The target is immunity protein 8 of a polymorphic toxin system from Thermomonosporaceae.

Target sequence: MNEAVLIEVTVLWAEHLGAPWPEELYRVDDRDGDVVEIDGAMAGCISTYVQDRGVLDAKRSRILQACARDLQKILPHLHGEGAQYIRRLIRMAELIGRPEDAVTSSS

Starting antibody Fv, with heavy (HC) and light (LC) chains each numbered sequentially: VH: QVQLQESGAGLVKPSETLSLTCGVAGGSISGFIWSWIRQPPGKGLEWIGEIRYNGKTFYNPSLKSRVTISVDTSKSQFSLKLSSVTAADTAVYYCARTDLGVPARYYEAYWGQGTLVTVSS VL: DIQMTQSPSILSASVGDRVTITCRASQSILFGLAWYQQKPGKAPTLVIYDADRLQSGVPSRFSGTESGTEFTLTISSLQPDDFATYYCQQYFGSQRTFGQGTKLEIK

Predicted complex (target, then binder):
């Protein structure tokens, strides 16, 4: 378990919970609603990771990474607060999903 | 601590519009999801619809043509209108704040006590 | 549209029994499933969220599991307070769908 990763994700998660829903993402919601679904699914995965002190089951991990890939497709169309909101989600997914965490664990 | 209370006419004539209001006390109405759910006597729960923090509404497909949900932030209220009612619309109607599927601090569901609306012929 | 099939409709059991209630989704809903308990004349109360997360204040004899599109609520040793009607609810995407309910009755 990498405590530095857990701390960084926990800080980003607290920032995410305090962030208002960006106005730009209302327009994405109007088109097809995919961002709202992805945000909710990722929130469930990230909150589980934080609550379980850096442990995430394989199925949630796969869902988190798939959601992050979908957000990466949306990100180029976003600017300002919308892009910042989405980058934070992607960053948390990257931190949680680092392969070296599984390989470099020295327990 | 958020408190929800349904209000409106308990008796509605067939073909008319059922209209309910949910008062929200002890918390902000902005930034949350506000839902209506109903339960016919002796039967199961049926989701009617919700209004989200961006003002976007989502409705049960079976009711969609007859349902309107709206928010009045100045009165800390949200409302339900269900048009062209029949006896099948007789139910206990609940208002709720449900944060499931949205990044929220804690997963809490706040429900009103429910109000019976009877559609009598 | 996502359909939720809940079974059984009625379950008769005795105090101390292990009981299991099942909901099946017509398509993938990830972990977007809650279990509610409802007693006569009262609003429903949340028991399980995100398929397997126990709500605060709910006894640990309640648990939820997920396998693909099949979700279960288990009560490991039934207590008198547990006789109620139980509903699953999916909240994937823009719609919510309740299961038909399971009335848990004393035998």
């Amino acid at each position: 378990m990498n405590e530095a990763v857990l701390i960084e994700v926990t800080v980003l998660w607290a920032e995410h919970l305090g962030a208002p829903w960006p106005e730009e993402l209302y327009r994405v919601d109007d088109r097809d609603g995919d961002v709202v679904e992805i945000d909710g699914a990722m929130a469930g995965c990230i909150s589980t990771y934080v609550q379980d002190r850096g442990v995430l089951d394989a199925k949630r991990s796969r869902i988190l990474q798939a959601c992050a890939r979908d957000l990466q497709k949306i990100l180029p169309h976003l600017h300002g607060e919308g892009a910042q909101y989405i980058r934070r989600l992607i960053r948390m997914a990257e931190l949680i999903g680092r392969p070296e965490d599984a390989v470099t664990s020295s327990s | 601590q958020v408190q929800l209370q349904e209000s409106g006419a308990g008796l509605v004539k067939p073909s008319e519009t059922l209209s309910l209001t949910c008062g929200v006390a002890g918390g902000s109405i902005s930034g949350f999801i506000w839902s209506w759910i109903r339960q016919p006597p002796g039967k199961g729960l049926e989701w009617i619809g919700e209004i989200r923090y961006n003002g976007k509404t989502f409705y049960n497909p079976s009711l969609k043509s007859r349902v309107t949900i709206s928010v009045d932030t100045s009165k800390s209220q949200f409302s339900l209108k269900l048009s062209s009612v029949t006896a099948a619309d007789t139910a206990v109607y609940y208002c709720a704040r449900t944060d499931l599927g949205v990044p929220a601090r804690y997963y809490e569901a706040y429900w009103g006590q429910g109000t019976l609306v009877t559609v009598s012929s | 549209d996502i359909q939720m099939t809940q079974s059984p409709s009625i379950l008769s059991a005795s105090v101390g029994d292990r009981v299991t209630i099942t909901c099946r989704a017509s398509q993938s809903i990830l972990f977007g499933l809650a279990w509610y308990q409802q007693k006569p004349g009262k609003a429903p109360t949340l028991v399980i969220y995100d398929a397997d997360r126990l709500q605060s204040g709910v006894p640990s004899r309640f648990s939820g599991t997920e396998s693909g599109t099949e979700f279960t609520l288990t009560i490991s040793s039934l207590q008198p307070d547990d006789f109620a009607t139980y509903y699953c609810q999916q909240y994937f995407g823009s719609q919510r769908t309740f299961g038909q309910g399971t009335k848990l009755e004393i035998k």

All structures and binding outcomes here were computed, and none was measured.

The first candidate, HC Y107V/LC F31N, was a poorer predicted binder than the start. HC Tyr107 had only grazed the target, whereas LC Phe31 had rested against target Lys59, Arg60 and Ile63. Asparagine probably covered their aliphatic portions less well, but the model produced no reliable pose to check this against.

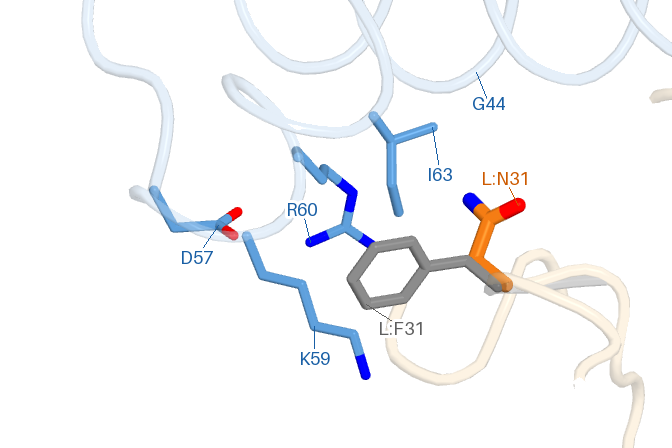
LC F31N overlaid on the earlier pose, with the old side chain gray, the new one orange, and target residues including Lys59, Arg60 and Ile63 blue. In every panel, a dashed line is a polar contact in that particular model; the discussion ignores those that don't recur across predictions.

With HC Y53D/P103L, the modelled interface deteriorated sharply. HC Tyr53 had lain against target Trp21, and HC Pro103 against target His16, Asp39 and Ala43. The new residues could not be placed with confidence; a charge beside tryptophan or the loss of proline's loop constraint could each have hurt.

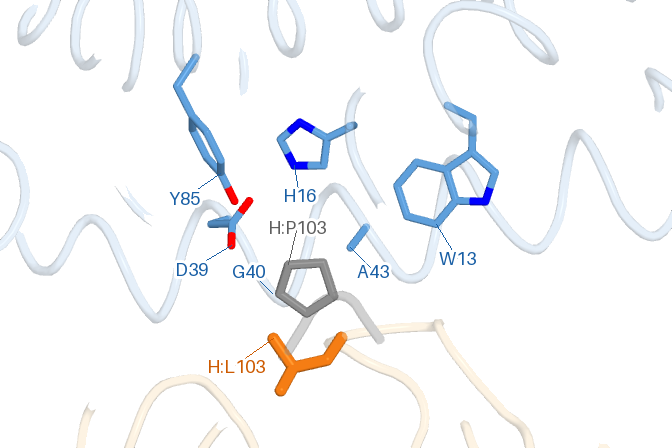
HC P103L with target His16, Asp39 and Ala43.

HC Y53L/LC L30I gave a poorer predicted binder. The original residues had contacted target Trp21 and Ile63, respectively. Both substitutions kept hydrophobic character, so shape may have mattered, although the pose was too uncertain to tell.

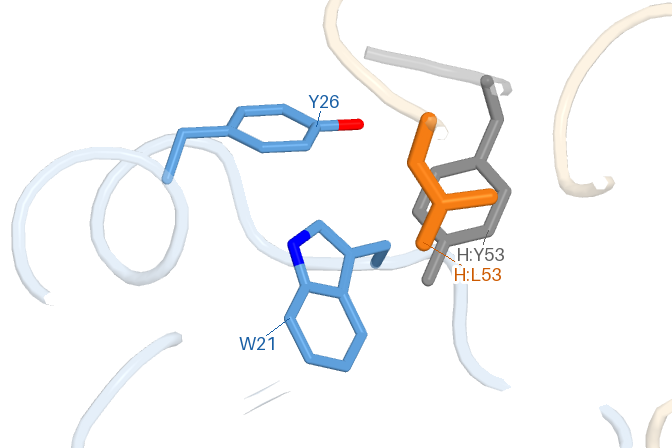
HC Y53L with target Trp21 and Tyr26.

HC N54W/LC D52Y made the modelled interface much worse. HC Asn54 had touched target Tyr26, and LC Asp52 had formed a salt bridge with target Arg60. No dependable pose emerged, but the added bulk and the missing negative charge were both plausible causes.

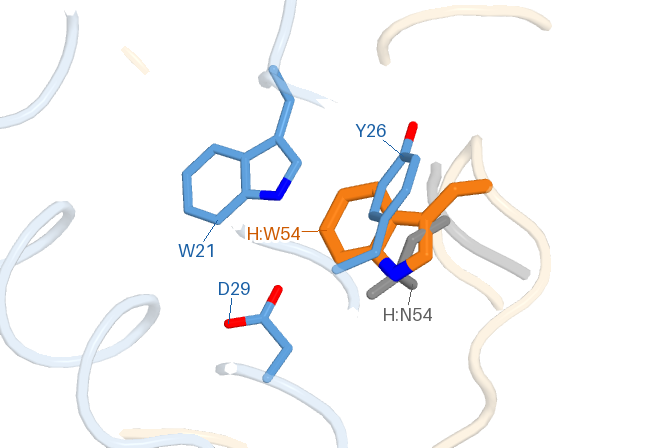
HC N54W overlaid on the earlier pose, near target Trp21, Tyr26 and Asp29.

HC Y106F/LC L30D was a far better predicted binder and replaced the start as the current lead. HC residue 106 had no stable target contact before or after, and LC Asp30 sat against target Ile63 as leucine had. The pose shifted, however, and the LC Ser94 backbone gained a hydrogen bond to target Glu37. The substituted residues' own contacts did not explain so large a gain.

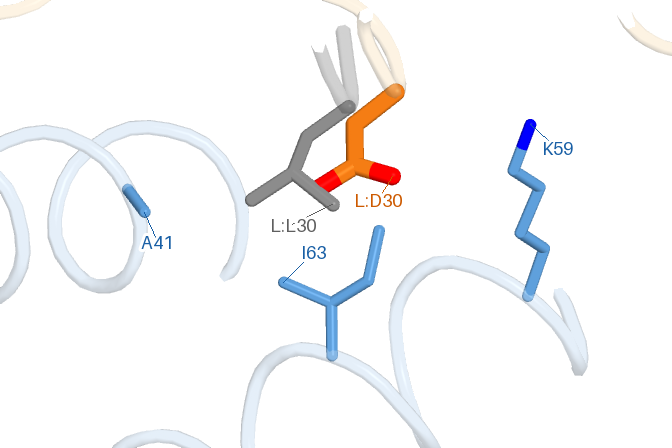
LC L30D with target Ala41, Lys59 and Ile63.

The modelled interface deteriorated greatly with LC D30V/R53Y. Besides changing the residue against target Ile63, this removed LC Arg53, which had touched target Thr48, hydrogen-bonded to Gln51 and paired with the target's Asp52. The new pose was unresolved, but neutral tyrosine could not have supplied that salt bridge.

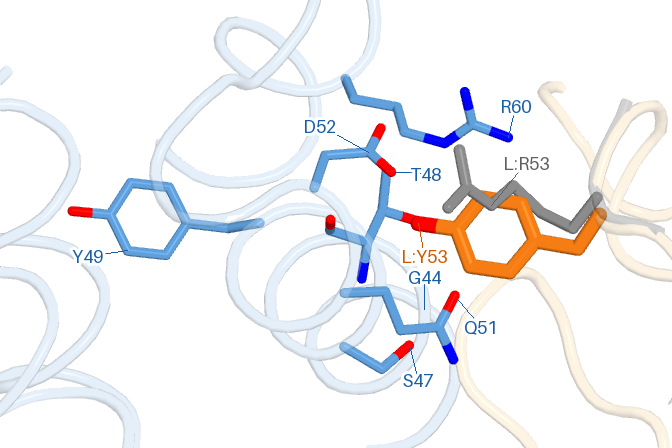
LC R53Y overlaid on the earlier pose, near target Thr48, Gln51 and Asp52.

LC Y49E/G93H was a far poorer predicted binder than the current lead. LC Glu49 lost tyrosine's faint contact with target Gln51, while LC His93 only brushed target Glu37, as glycine had. These small differences explained little. The antibody also adopted another pose, perhaps because replacing glycine restricted its loop.

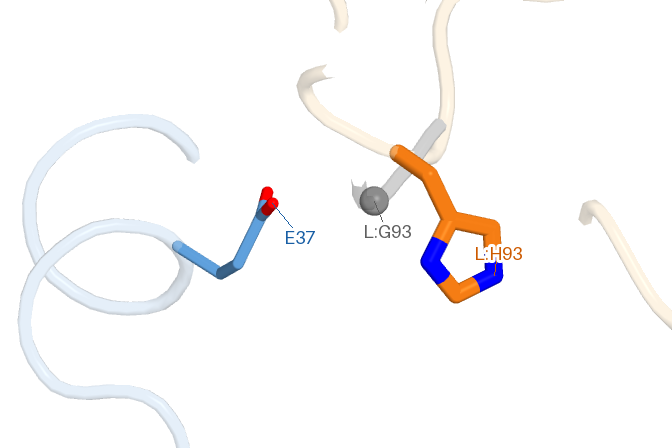
LC G93H with target Glu37.

Predicted binding fell steeply for HC N54Q/G101S. HC Asn54 had met target Tyr26, and HC Gly101 had skimmed target Gly40. Both substitutions added size, so crowding was possible, though there was no trustworthy pose to show it.

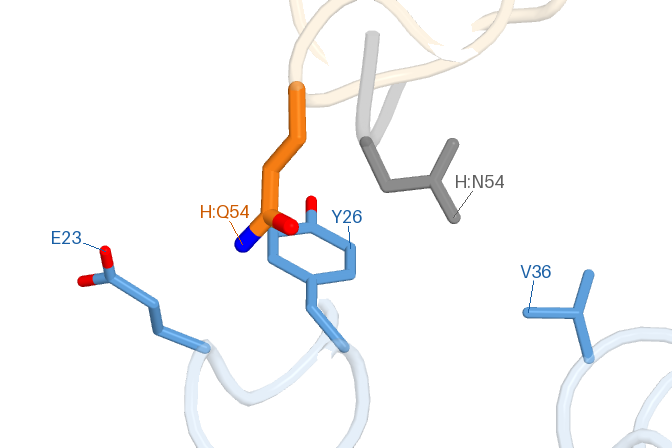
HC N54Q overlaid on the earlier pose, near target Glu23, Tyr26 and Val36.

HC Y53M/Y107N improved the modelled interface, and this candidate became the current lead. HC Met53 kept tyrosine's contacts with target Trp21, Tyr26 and Val36, although its backbone no longer hydrogen-bonded to Tyr26. HC Asn107 gave up marginal contacts with target Ala43, Gly44 and Ser47. Flexible, nonpolar methionine may have fitted the aromatic patch better than the aspartate or leucine tried earlier, but either substitution could have produced the gain.

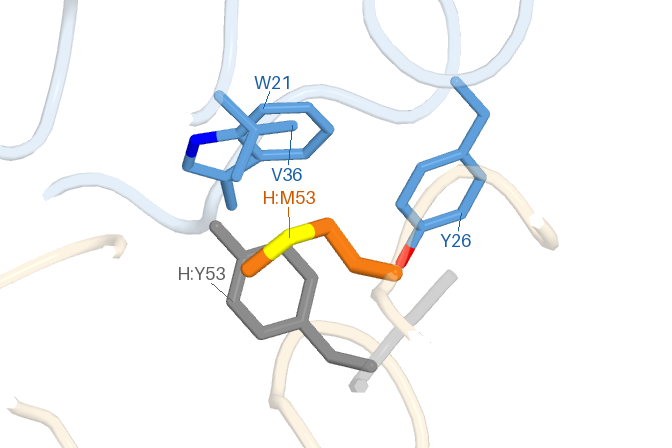
HC Y53M with target Trp21, Tyr26 and Val36.

LC Y49H/D50Y yielded a much poorer predicted binder. LC Tyr49 had by now formed a hydrogen bond to target Gln51, which histidine lost. LC Tyr50 lay against target Gly44 and Arg60, but without the hydrogen bond from the LC Asp50 backbone to Arg60. The new packing apparently did not compensate for the lost polar contacts.

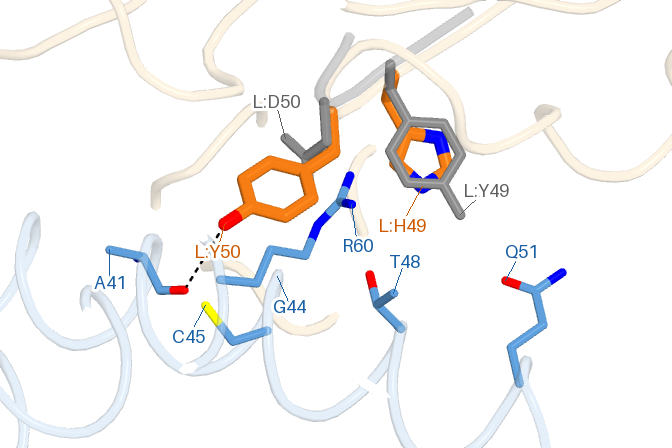
LC Y49H/D50Y with target Gly44, Gln51 and Arg60.

HC I33M/A104I left predicted binding essentially unchanged, so the current lead stayed. HC Met33 lost a slight touch on target Val36, while HC Ile104 settled against target Ala43, where alanine had only grazed Gly40 and Ala43. The effects may have cancelled, or both may have been negligible.

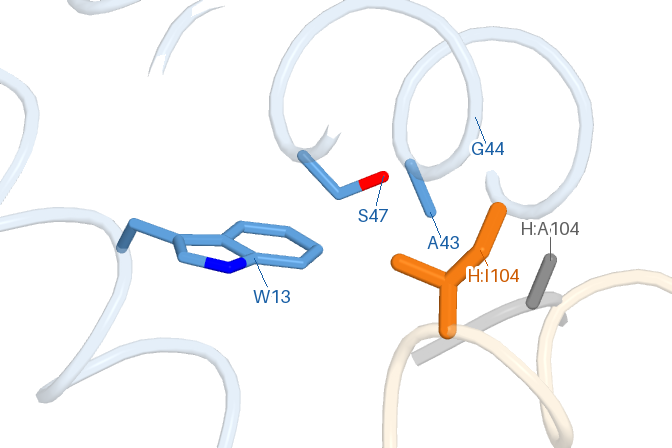
HC A104I near target Trp13, Ala43 and Ser47, with the old binder overlaid on the new pose.

With LC F31D/D52Q, the modelled interface deteriorated badly. This pair removed both the ring against target Lys59, Arg60 and Ile63 and the carboxylate paired with Arg60. No reliable pose was found, but the new acid at LC position 31 evidently did not make up for them, despite the basic neighbourhood.

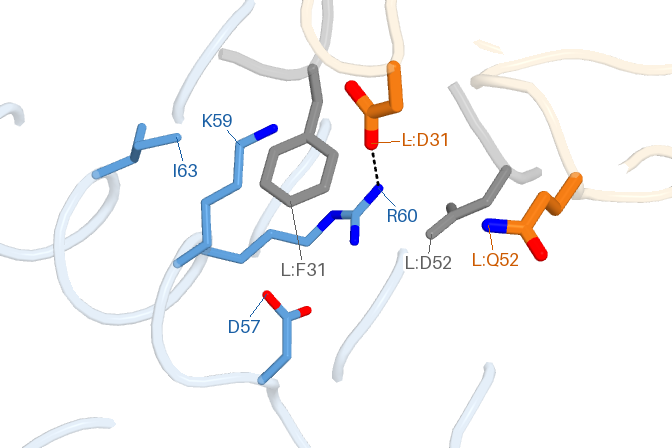
LC F31D/D52Q with target Asp57, Lys59, Arg60 and Ile63.

HC N107Y/LC D52N was a far poorer predicted binder. The restored HC Tyr107 again brushed target Ala43, Gly44 and Ser47. LC Asn52 held target Arg60 through a hydrogen bond instead of a salt bridge, and LC Tyr49 lost its bond to target Gln51. Because asparagine closely matches aspartate in size, this suggested that the charge mattered, although the returning tyrosine may have contributed.

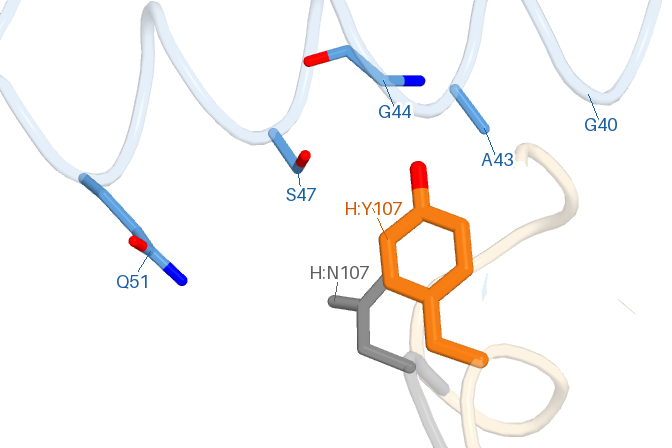
HC N107Y with target Ala43, Gly44 and Ser47.

The modelled interface improved with HC G31N/E108F, and both substitutions were carried into the current lead. HC Gly31 had scarcely reached target Tyr26, whereas asparagine rested on target Trp21 and hydrogen-bonded to its backbone. HC residue 108 had no persistent contact in either form. As the pose shifted, HC Arg52 met target Val36, HC Leu100 met target Trp21, and HC Asn54 bonded to the target Tyr26 backbone. In exchange, HC Met53 left target Val36 and HC Arg105 lost its bond to the target Ala19 backbone. HC Asn31 offered the more direct explanation, but an indirect effect of HC Phe108 remained possible.

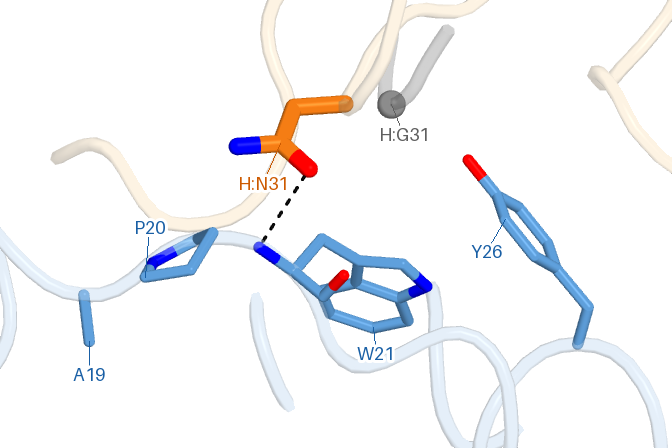
HC G31N with target Ala19, Pro20, Trp21 and Tyr26.

HC I33A/LC D52L made for a much poorer predicted binder. HC Ala33 lost a light contact with target Val36, and LC Leu52 merely grazed target Gln51 instead of pairing with Arg60. In the shifted pose, HC Asn31 moved from target Trp21 to Tyr26, HC Met53 left Tyr26, and HC Asn54 switched its bond from the backbone of target Tyr26 to that of Val28. A new salt bridge between HC Lys56 and target Asp34 seemingly could not offset the losses.

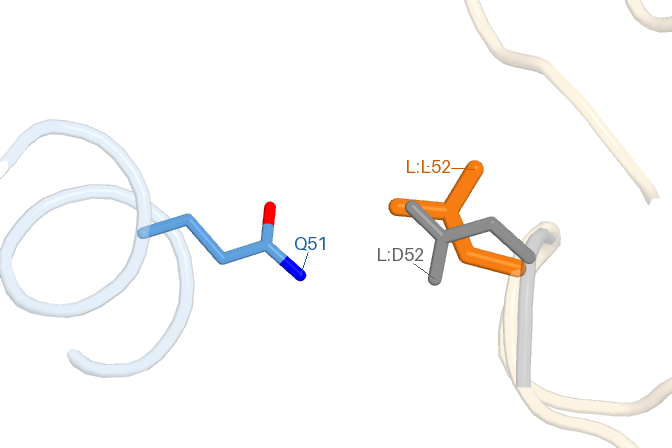
LC D52L near target Gln51, with the old binder overlaid on the new pose.

HC L100Y/LC R53D caused the modelled interface to deteriorate severely. HC Leu100 had nestled against target Trp21, and LC Arg53 had engaged target Thr48, Gln51 and Asp52. Tyrosine may have crowded the tryptophan, and the reversed charge may have repelled the target's Asp52, but the pose was too uncertain to confirm either.

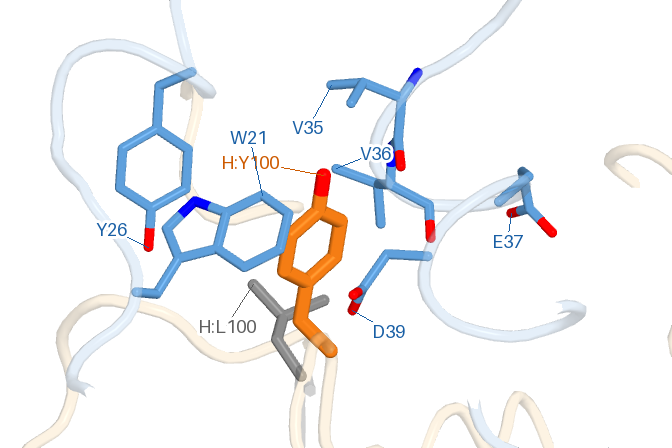
HC L100Y overlaid on the earlier pose, near target Trp21, Tyr26 and Val36.

The best design overall carried HC G31N/Y53M/Y106F/Y107N/E108F and LC L30D. It was a far better predicted binder than the start, with a confidently modelled interface.

Final sequence: VH: QVQLQESGAGLVKPSETLSLTCGVAGGSISNFIWSWIRQPPGKGLEWIGEIRMNGKTFYNPSLKSRVTISVDTSKSQFSLKLSSVTAADTAVYYCARTDLGVPARFNFAYWGQGTLVTVSS VL: DIQMTQSPSILSASVGDRVTITCRASQSIDFGLAWYQQKPGKAPTLVIYDADRLQSGVPSRFSGTESGTEFTLTISSLQPDDFATYYCQQYFGSQRTFGQGTKLEIK

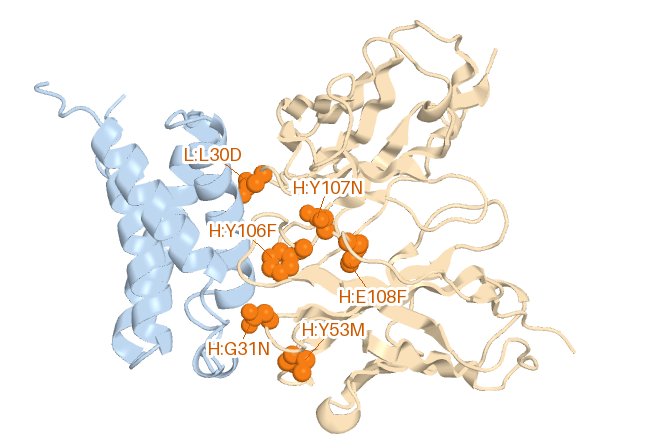
The whole final complex, with the target pale blue, the binder pale orange and side chains differing from the start as orange spheres.

For this target, the predictions favored a light chain with complementary charges: LC Asp52 against target Arg60, LC Glu66 against target Lys59, and LC Arg53 against the target's Gln51 and Asp52. They also favored an aromatic LC Phe31 across target Lys59, Arg60 and Ile63, with LC Asp30 alongside, and hydrogen bonds from LC Tyr49 and the LC Asp50 backbone.

On the heavy chain, the preferred design surrounded target Trp21 and Tyr26 with nonpolar HC Met53 and Leu100, plus the small amides HC Asn31 and Asn54 bonding to the target backbone. HC Pro103, Arg105 and Phe106 covered the neighbouring helix, while basic HC Arg52, HC Lys56 and LC Arg96 matched the acidic patch of target Asp30, Asp34 and Glu37.

The predictions disfavored removing the charge at LC 52 or 53, making LC 31 polar, replacing LC Tyr49 and enlarging HC Asn54. Since every candidate carried two substitutions, these were recurring patterns rather than isolated effects.